# Shaping a nanobody against a staphylococcal acyl-CoA dehydrogenase

Our target is an acyl-CoA dehydrogenase from Staphylococcus, possibly just one domain of it. The site combines helical surface with neighboring strands and loops, rich in charged and polar side chains.

Target sequence: MNDMDNSFLITTEIQRKWIEKFKAIGDTFKAKSEYNDQHSQFPYKNIEWLIKEGYGKLTLPKAYGGEGATIEDMVILQSFLGELDGATALSIGWHVSVVGQIYEQKLWSQDMLEQFAVEINNGALVNRAVSEAEMGSPTRGGRPSTHAVKADDGYILNGVKTYTSMSKALTHIIVAAYIEELESVGFFLVDRNLPGVEIADNWNVLGMRATESHDLILNDVKVPLKHLVETEKSKSAKWLDIAYTKLLFRYSTSC

Starting nanobody: QVQLVESGGGLVQPRGSLRLSCAASGFDFSVYRMSWYRQAPGKEREMVSTILSNGDAINYSDSVKGRFTISRDNAKNTVYLHMNSLKPEDTAVYYCNANGALGNPWGQGTQVTVSS

Structure prediction before any mutation:
Amino acid sequence: MNDMDNSFLITTEIQRKWIEKFKAIGDTFKAKSEYNDQHSQFPYKNIEWLIKEGYGKLTLPKAYGGEGATIEDMVILQSFLGELDGATALSIGWHVSVVGQIYEQKLWSQDMLEQFAVEINNGALVNRAVSEAEMGSPTRGGRPSTHAVKADDGYILNGVKTYTSMSKALTHIIVAAYIEELESVGFFLVDRNLPGVEIADNWNVLGMRATESHDLILNDVKVPLKHLVETEKSKSAKWLDIAYTKLLFRYSTSC
Amino acid sequence: QVQLVESGGGLVQPRGSLRLSCAASGFDFSVYRMSWYRQAPGKEREMVSTILSNGDAINYSDSVKGRFTISRDNAKNTVYLHMNSLKPEDTAVYYCNANGALGNPWGQGTQVTVSS
Repeated sequence: MNDMDNSFLITTEIQRKWIEKFKAIGDTFKAKSEYNDQHSQFPYKNIEWLIKEGYGKLTLPKAYGGEGATIEDMVILQSFLGELDGATALSIGWHVSVVGQIYEQKLWSQDMLEQFAVEINNGALVNRAVSEAEMGSPTRGGRPSTHAVKADDGYILNGVKTYTSMSKALTHIIVAAYIEELESVGFFLVDRNLPGVEIADNWNVLGMRATESHDLILNDVKVPLKHLVETEKSKSAKWLDIAYTKLLFRYSTSC
Repeated sequence: QVQLVESGGGLVQPRGSLRLSCAASGFDFSVYRMSWYRQAPGKEREMVSTILSNGDAINYSDSVKGRFTISRDNAKNTVYLHMNSLKPEDTAVYYCNANGALGNPWGQGTQVTVSS
């Protein structure tokens, strides 16, 4: 591993703090990287370490108890982490990007921002679940196959999303679903442990494009009304576009 | 190996009390939130309460608020459910769960039966 003491590339205190931590653990992460890749194993211990050290709140604003890292901080830190272990960087990278987006753009109600921040500060891991119709081509303006029906005290969700193996580590999933009574797309904060939420291994529906990613299956999942956290009017994907490009690029060039 | 072992269930009379325990091993207990769930016969599993890694309790279901208290002892790797004012509708198998990067392990459950 190259010694990253090149100080002109490190411009903030958050970057310096985490790069030092990454250097200290780097041999451990690298030693497991080859084994995990050869055996298709999710890097649970690396993620556990990152959560324990507080990396899960990297992009949460300081006002909410986070470290307040910028998108530039995240990109630099994810690049260092990816050199240690690509699977670890990919898995946690979606979480820190989604958190950064939600809070910078205030995508949720103030009440939900406050409630979810407590969970992030205490180990929550989140990602978005978009339509699986085209991997890498998120549904934009189109109708996802996953749908939500209004009930007396919330929504009932049904559908299937295509995921990477990191979905097994999530505590929460933000699910894009077509809301039948509103005839529009919404985003639902789904607790991983709700009845009807399943992560399936080795799903292969078509057998052509090798969709060996994990599936998120929703069977009559009841979510509270306030967990409709976003509507189609939510916009800029800057955080997610940058994370997608940086993380997916590293994965693609590693193959 | 990750293991969760529930205990403390049994037969109890209405308005009685019971304390459930869940012993955890094979992971860093202090990092993860822990939850209690229950499943009554013929019903879907439902969340009872969640306790965050810092000891803050959240997400009490309406049916148990004010009667049940979740707590944890990180030194003993154990989560508890203190159940008071028990009712026949609290009869269920109670499960603990470690949510997060471990792939959501579940315990085997402990039966609580409140006599009618």

Every structure and outcome here is a computed prediction, with no laboratory measurement behind it. Numbering runs sequentially along each chain rather than by an antibody scheme, and residues belong to the nanobody unless marked as the target's.

At the start, CDR1 meets target E48, K52, E119 and D191, CDR2 rests on target V118 and N122, and CDR3 gathers around target N193. Each step alters the best design so far, which we call the parent.

## 1. Neighbors in CDR3

With N99->Q and G100->D, does the nanobody become less sticky? Yes, far less, by prediction. In the parent, N99 lies against target T171 and hydrogen-bonds to target N193. The variant has no reliable placement. A longer amide might miss its partner, or the new acid might be unwelcome, but we cannot separate the two. The parent stays.

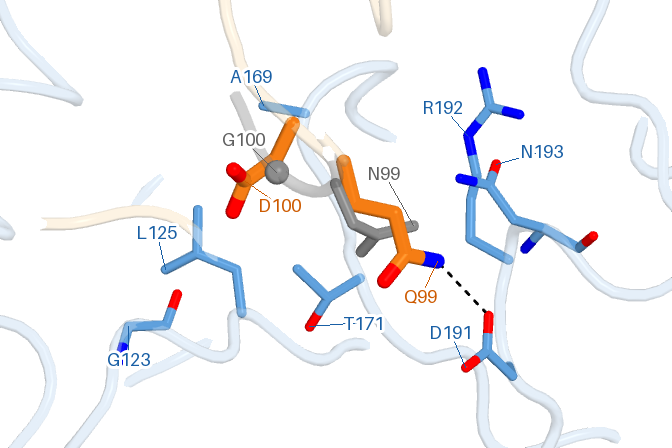
N99->Q and G100->D near target T171 and N193, with old side chains gray, new ones orange and target residues blue. Throughout, dashed lines are the polar contacts of just the one model drawn; only those that persist from model to model count as bonds in the text.

## 2. CDR2 and CDR3

Is binding preserved with I58->V, N97->G, G100->E and N104->D? No, predicted binding drops sharply. N97 and N104 both hydrogen-bond to target N193 in the parent. Removing one amide and adding two acids near target D191 may be costly, though the model settles on no pose that could show it. We keep the parent.

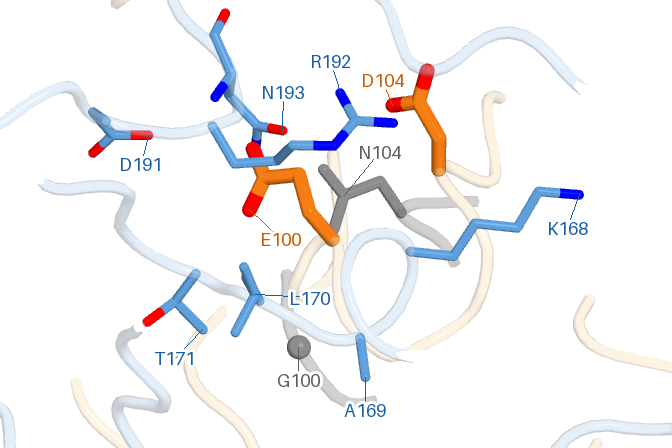
G100->E and N104->D, overlaid on the parent's pose, near target T171, D191 and N193.

## 3. A leucine and a glycine

Should we prioritize L52->I with G103->D? No, expected binding falls a long way, and the docking becomes uncertain. L52 sits against target V118 and N122, while G103 only grazes target Y44. Isoleucine branches closer to the backbone and aspartate restricts a flexible position, so either could be responsible. Neither is kept.

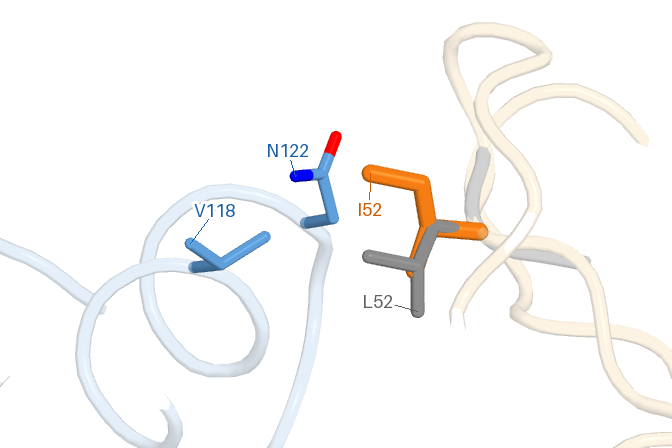
L52->I, overlaid on the parent's pose, beside target V118 and N122.

## 4. CDR1 and CDR2

What do G26->M, D28->N, L52->S and N54->D do to affinity? They lower predicted affinity greatly, leaving no dependable pose. The replacements remove the charge D28 pairs with target K52, shrink L52, and put an acid where N54 meets target N122. Any could contribute, and the parent stands.

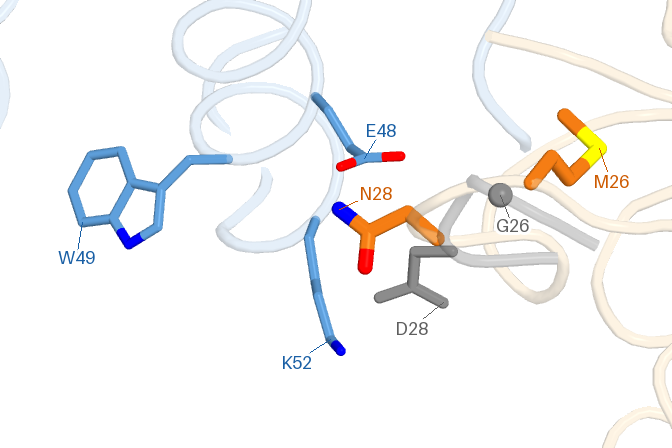
D28->N and G26->M, overlaid on the parent's pose, near target E48, W49 and K52.

## 5. Exchanging isomers

Do I58->L and L102->I make the nanobody less sticky? No, it is predicted to become stickier. Before and after, position 58 just brushes target E119 and position 102 target Y44, so the contacts do not explain the gain. Both replacements enter the new parent.

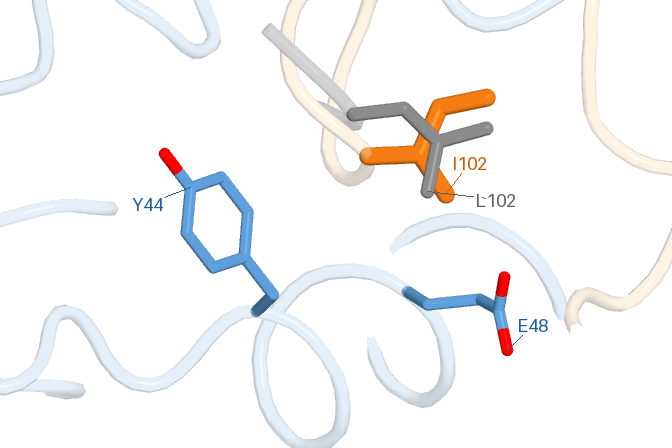
L102->I near target Y44 and E48.

## 6. The middle of CDR3

Does binding survive G100->N with A101->Y? It is reduced in the model. N100 settles against target T171, but Y101 makes only glancing contact with target K168. Around target N193, N99 gains contact while N104 loses its hydrogen bond and framework Y37 its packing. The parent is unchanged.

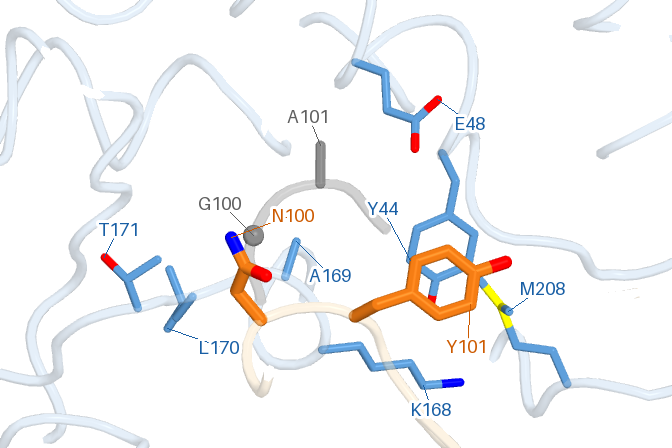
G100->N and A101->Y near target Y44, K168 and T171.

## 7. Position 100

Is G100->N alone worth prioritizing? Yes, predicted binding rises. Where glycine hardly reached the target, asparagine hydrogen-bonds to the backbone of target A169 and packs against target A169 and T171. R33 also gains a bond to target T171, although N97 and N104 lose theirs to target N193.

A small amide seems well suited to this exposed backbone, and the comparison points to tyrosine as the liability in step 6. N100 is carried forward.

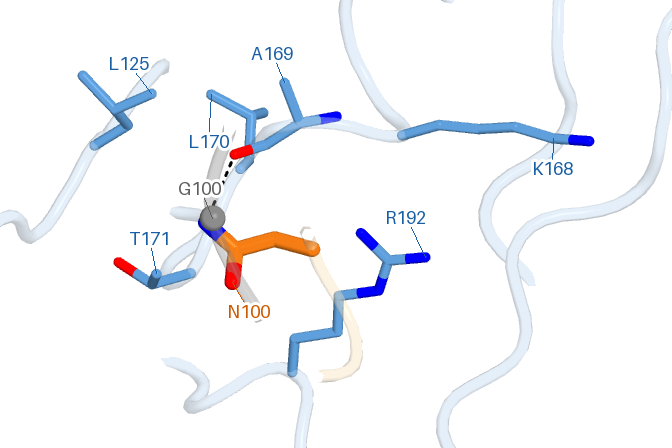
G100->N beside target A169 and T171.

## 8. The start of CDR1

What does G26->A do to affinity? It lowers computed affinity steeply. The backbone hydrogen bond from G26 to target K45 disappears, as do the contacts of V31 with target I51 and R33 with target T171. N97 regains its bond to target N193. Perhaps this parent depends on a loop shape that alanine disturbs. We retain glycine.

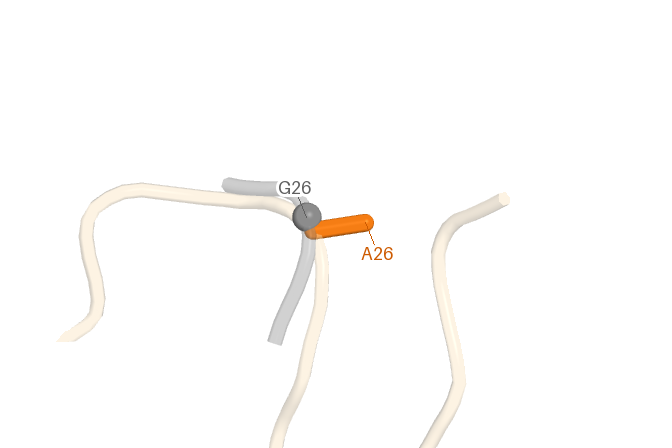
G26->A, with no target residue close enough to draw.

## 9. An aromatic in CDR1

Does F27->Y make the nanobody less sticky? Yes, the prediction is weaker. Both rings merely skim target K45 and E48, and the added hydroxyl finds no target partner. L58 loses packing with target E119, and N99 with target R192, suggesting an indirect effect. F27 stays.

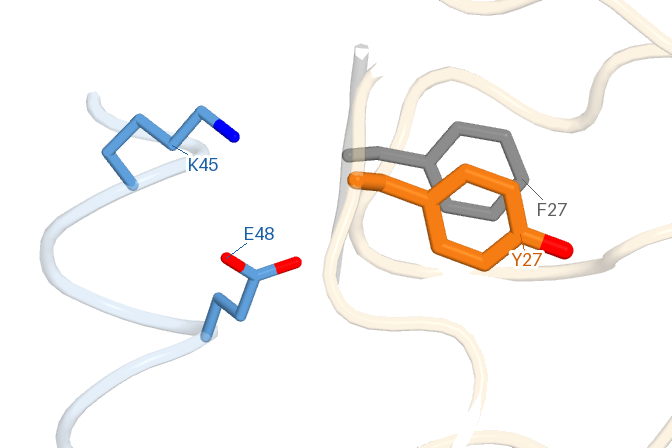
F27->Y near target K45 and E48.

## 10. All three loops

Is binding preserved with G26->N, Y32->F, S53->Y and N100->R? No, it is predicted to be much weaker, with no trustworthy pose. In the parent all four positions make hydrogen bonds, to target K45, E48, N122 and A169 respectively. Disturbing several at once plausibly hurts, but no single culprit emerges. The parent holds.

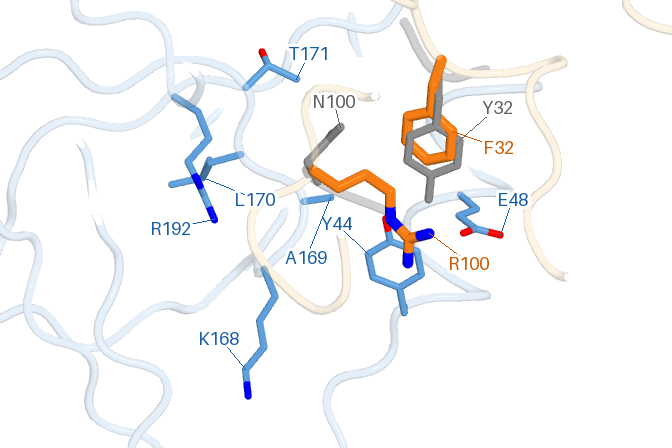
N100->R and Y32->F near target E48, A169 and T171.

## 11. Loop shape and a ring

Should we prioritize F29->I, A57->P, N99->G and A101->Y? Yes, modelled binding improves, and the nanobody shifts its pose. Y101 now packs against and hydrogen-bonds to target E48, taking over from Y32, which moves onto target I51 and G123. G99 bonds to target N193 through its backbone. Positions 29 and 57 have no lasting target contact before or after.

Why does tyrosine fit now, unlike in step 6? Glycine next to N100 may let the loop turn it toward target E48, but that is inference. All four replacements join the parent.

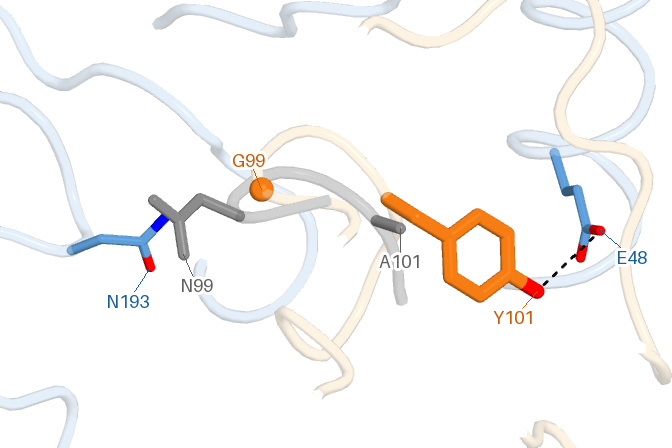
N99->G and A101->Y near target E48 and N193, with the old binder overlaid on the new pose.

## 12. CDR3 and a CDR2 acid

What do D56->G, G99->L, Y101->F and I102->R do to affinity? Predicted affinity plunges, and no convincing pose remains. Phenylalanine lacks the hydroxyl available to target E48, arginine puts charge where I102 rests on target Y44 and A169, and leucine adds bulk near target N193. D56 has no stable target contact. Blame cannot be divided, and we keep the parent.

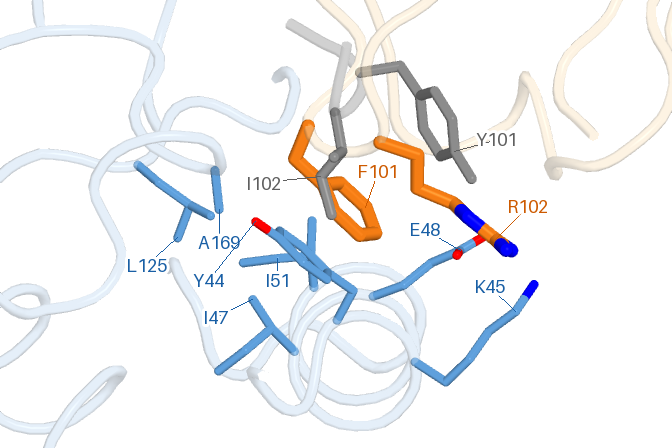
Y101->F and I102->R, overlaid on the parent's pose, near target Y44, E48 and A169.

## 13. Position 33

Is the nanobody less sticky with R33->N? Yes, much less, the model says. Arginine forms a salt bridge with target E119 and packs against target E119 and N122. Asparagine scarcely reaches target E119, and the pose shifts. This lone replacement suggests that length and positive charge matter here. R33 stays.

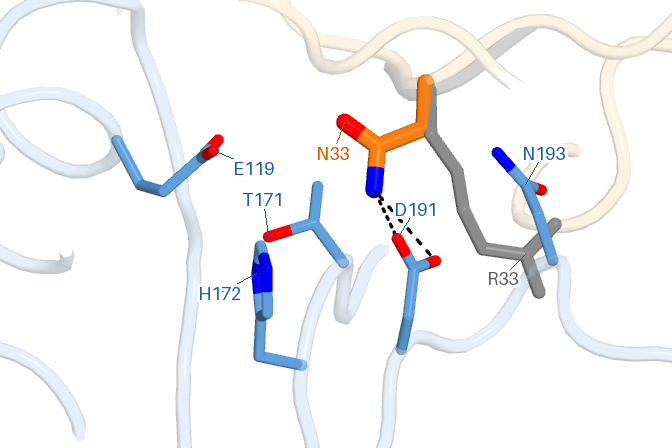
R33->N near target E119 and D191, with the old binder overlaid on the new pose.

## 14. Three amides and an arginine

Is binding preserved with V31->N, R33->N, L52->N and G99->R? No, expected binding is greatly reduced. In a shifted pose, R99 pairs with target D191, and N33 and N52 hydrogen-bond to target N122. But the salt bridges to target E119 and K52 vanish, along with packing on target I51 and V118. The new polar contacts apparently cannot compensate, so the parent remains.

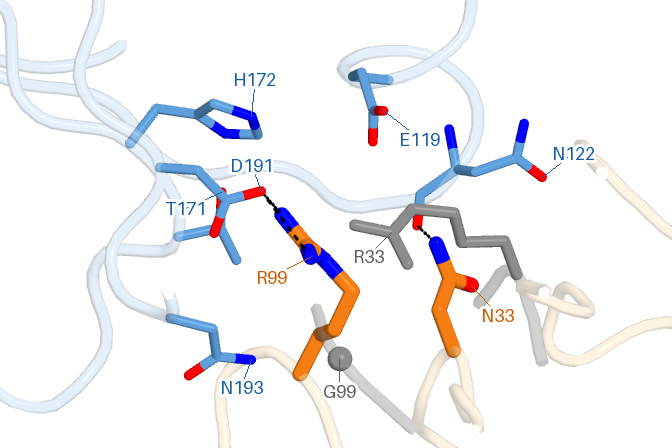
G99->R and R33->N near target E119, N122 and D191.

## 15. Position 26

Should we prioritize G26->H? There is no particular reason to, as predicted binding is about the same. In this parent G26 only grazes target E48, and histidine makes no persistent contact. The bond to target K45 lost in step 8 is already absent, which may explain the tolerance. The parent stays.

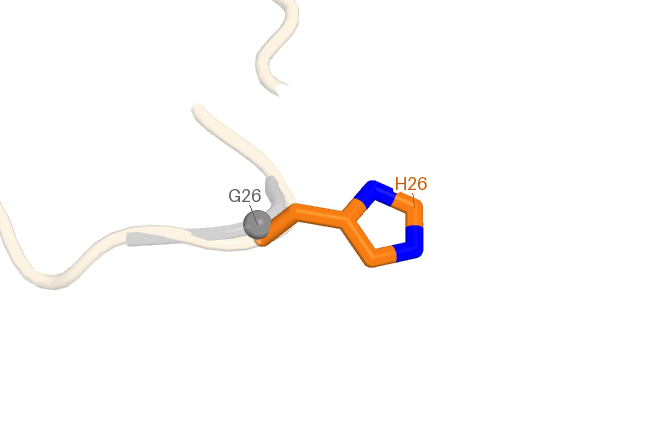
G26->H, with no target residue within drawing range.

## What the predictions favor

The best design comes from step 11 and carries F29->I, A57->P, I58->L, N99->G, G100->N, A101->Y and L102->I. It is predicted to bind far better than the start, with a confidently modelled interface.

Final nanobody: QVQLVESGGGLVQPRGSLRLSCAASGFDISVYRMSWYRQAPGKEREMVSTILSNGDPLNYSDSVKGRFTISRDNAKNTVYLHMNSLKPEDTAVYYCNAGNYIGNPWGQGTQVTVSS

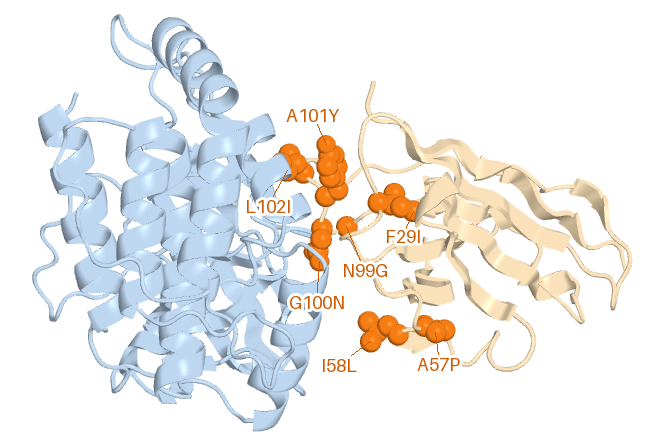
The final complex, with the target pale blue, the nanobody pale orange and side chains differing from the start as orange spheres.

The predictions favor a long, positive side chain at 33 facing target E119, and a small amide at 100, which ends up bonding to target E119 and the backbone of target N122. These preferences have support from single replacements, as does phenylalanine over tyrosine at 27.

The rest is inferred from contacts and grouped changes. Keep an acid at 28 for target K52, and hydrophobic side chains at 31 and 32 for target I51, at 52 for target V118, and at 102 for target Y44 and A169. Small polar S53 and N104 serve target N122 and N193. Tyrosine at 101 suits target E48 in the pose that accompanies glycine at 99.

The predictions discourage shortening R33, adding acids to CDR3, enlarging position 99, and trading hydrophobic packing for polar contacts. Positions 26 and 101 depend on context, so reassess them whenever the pose moves.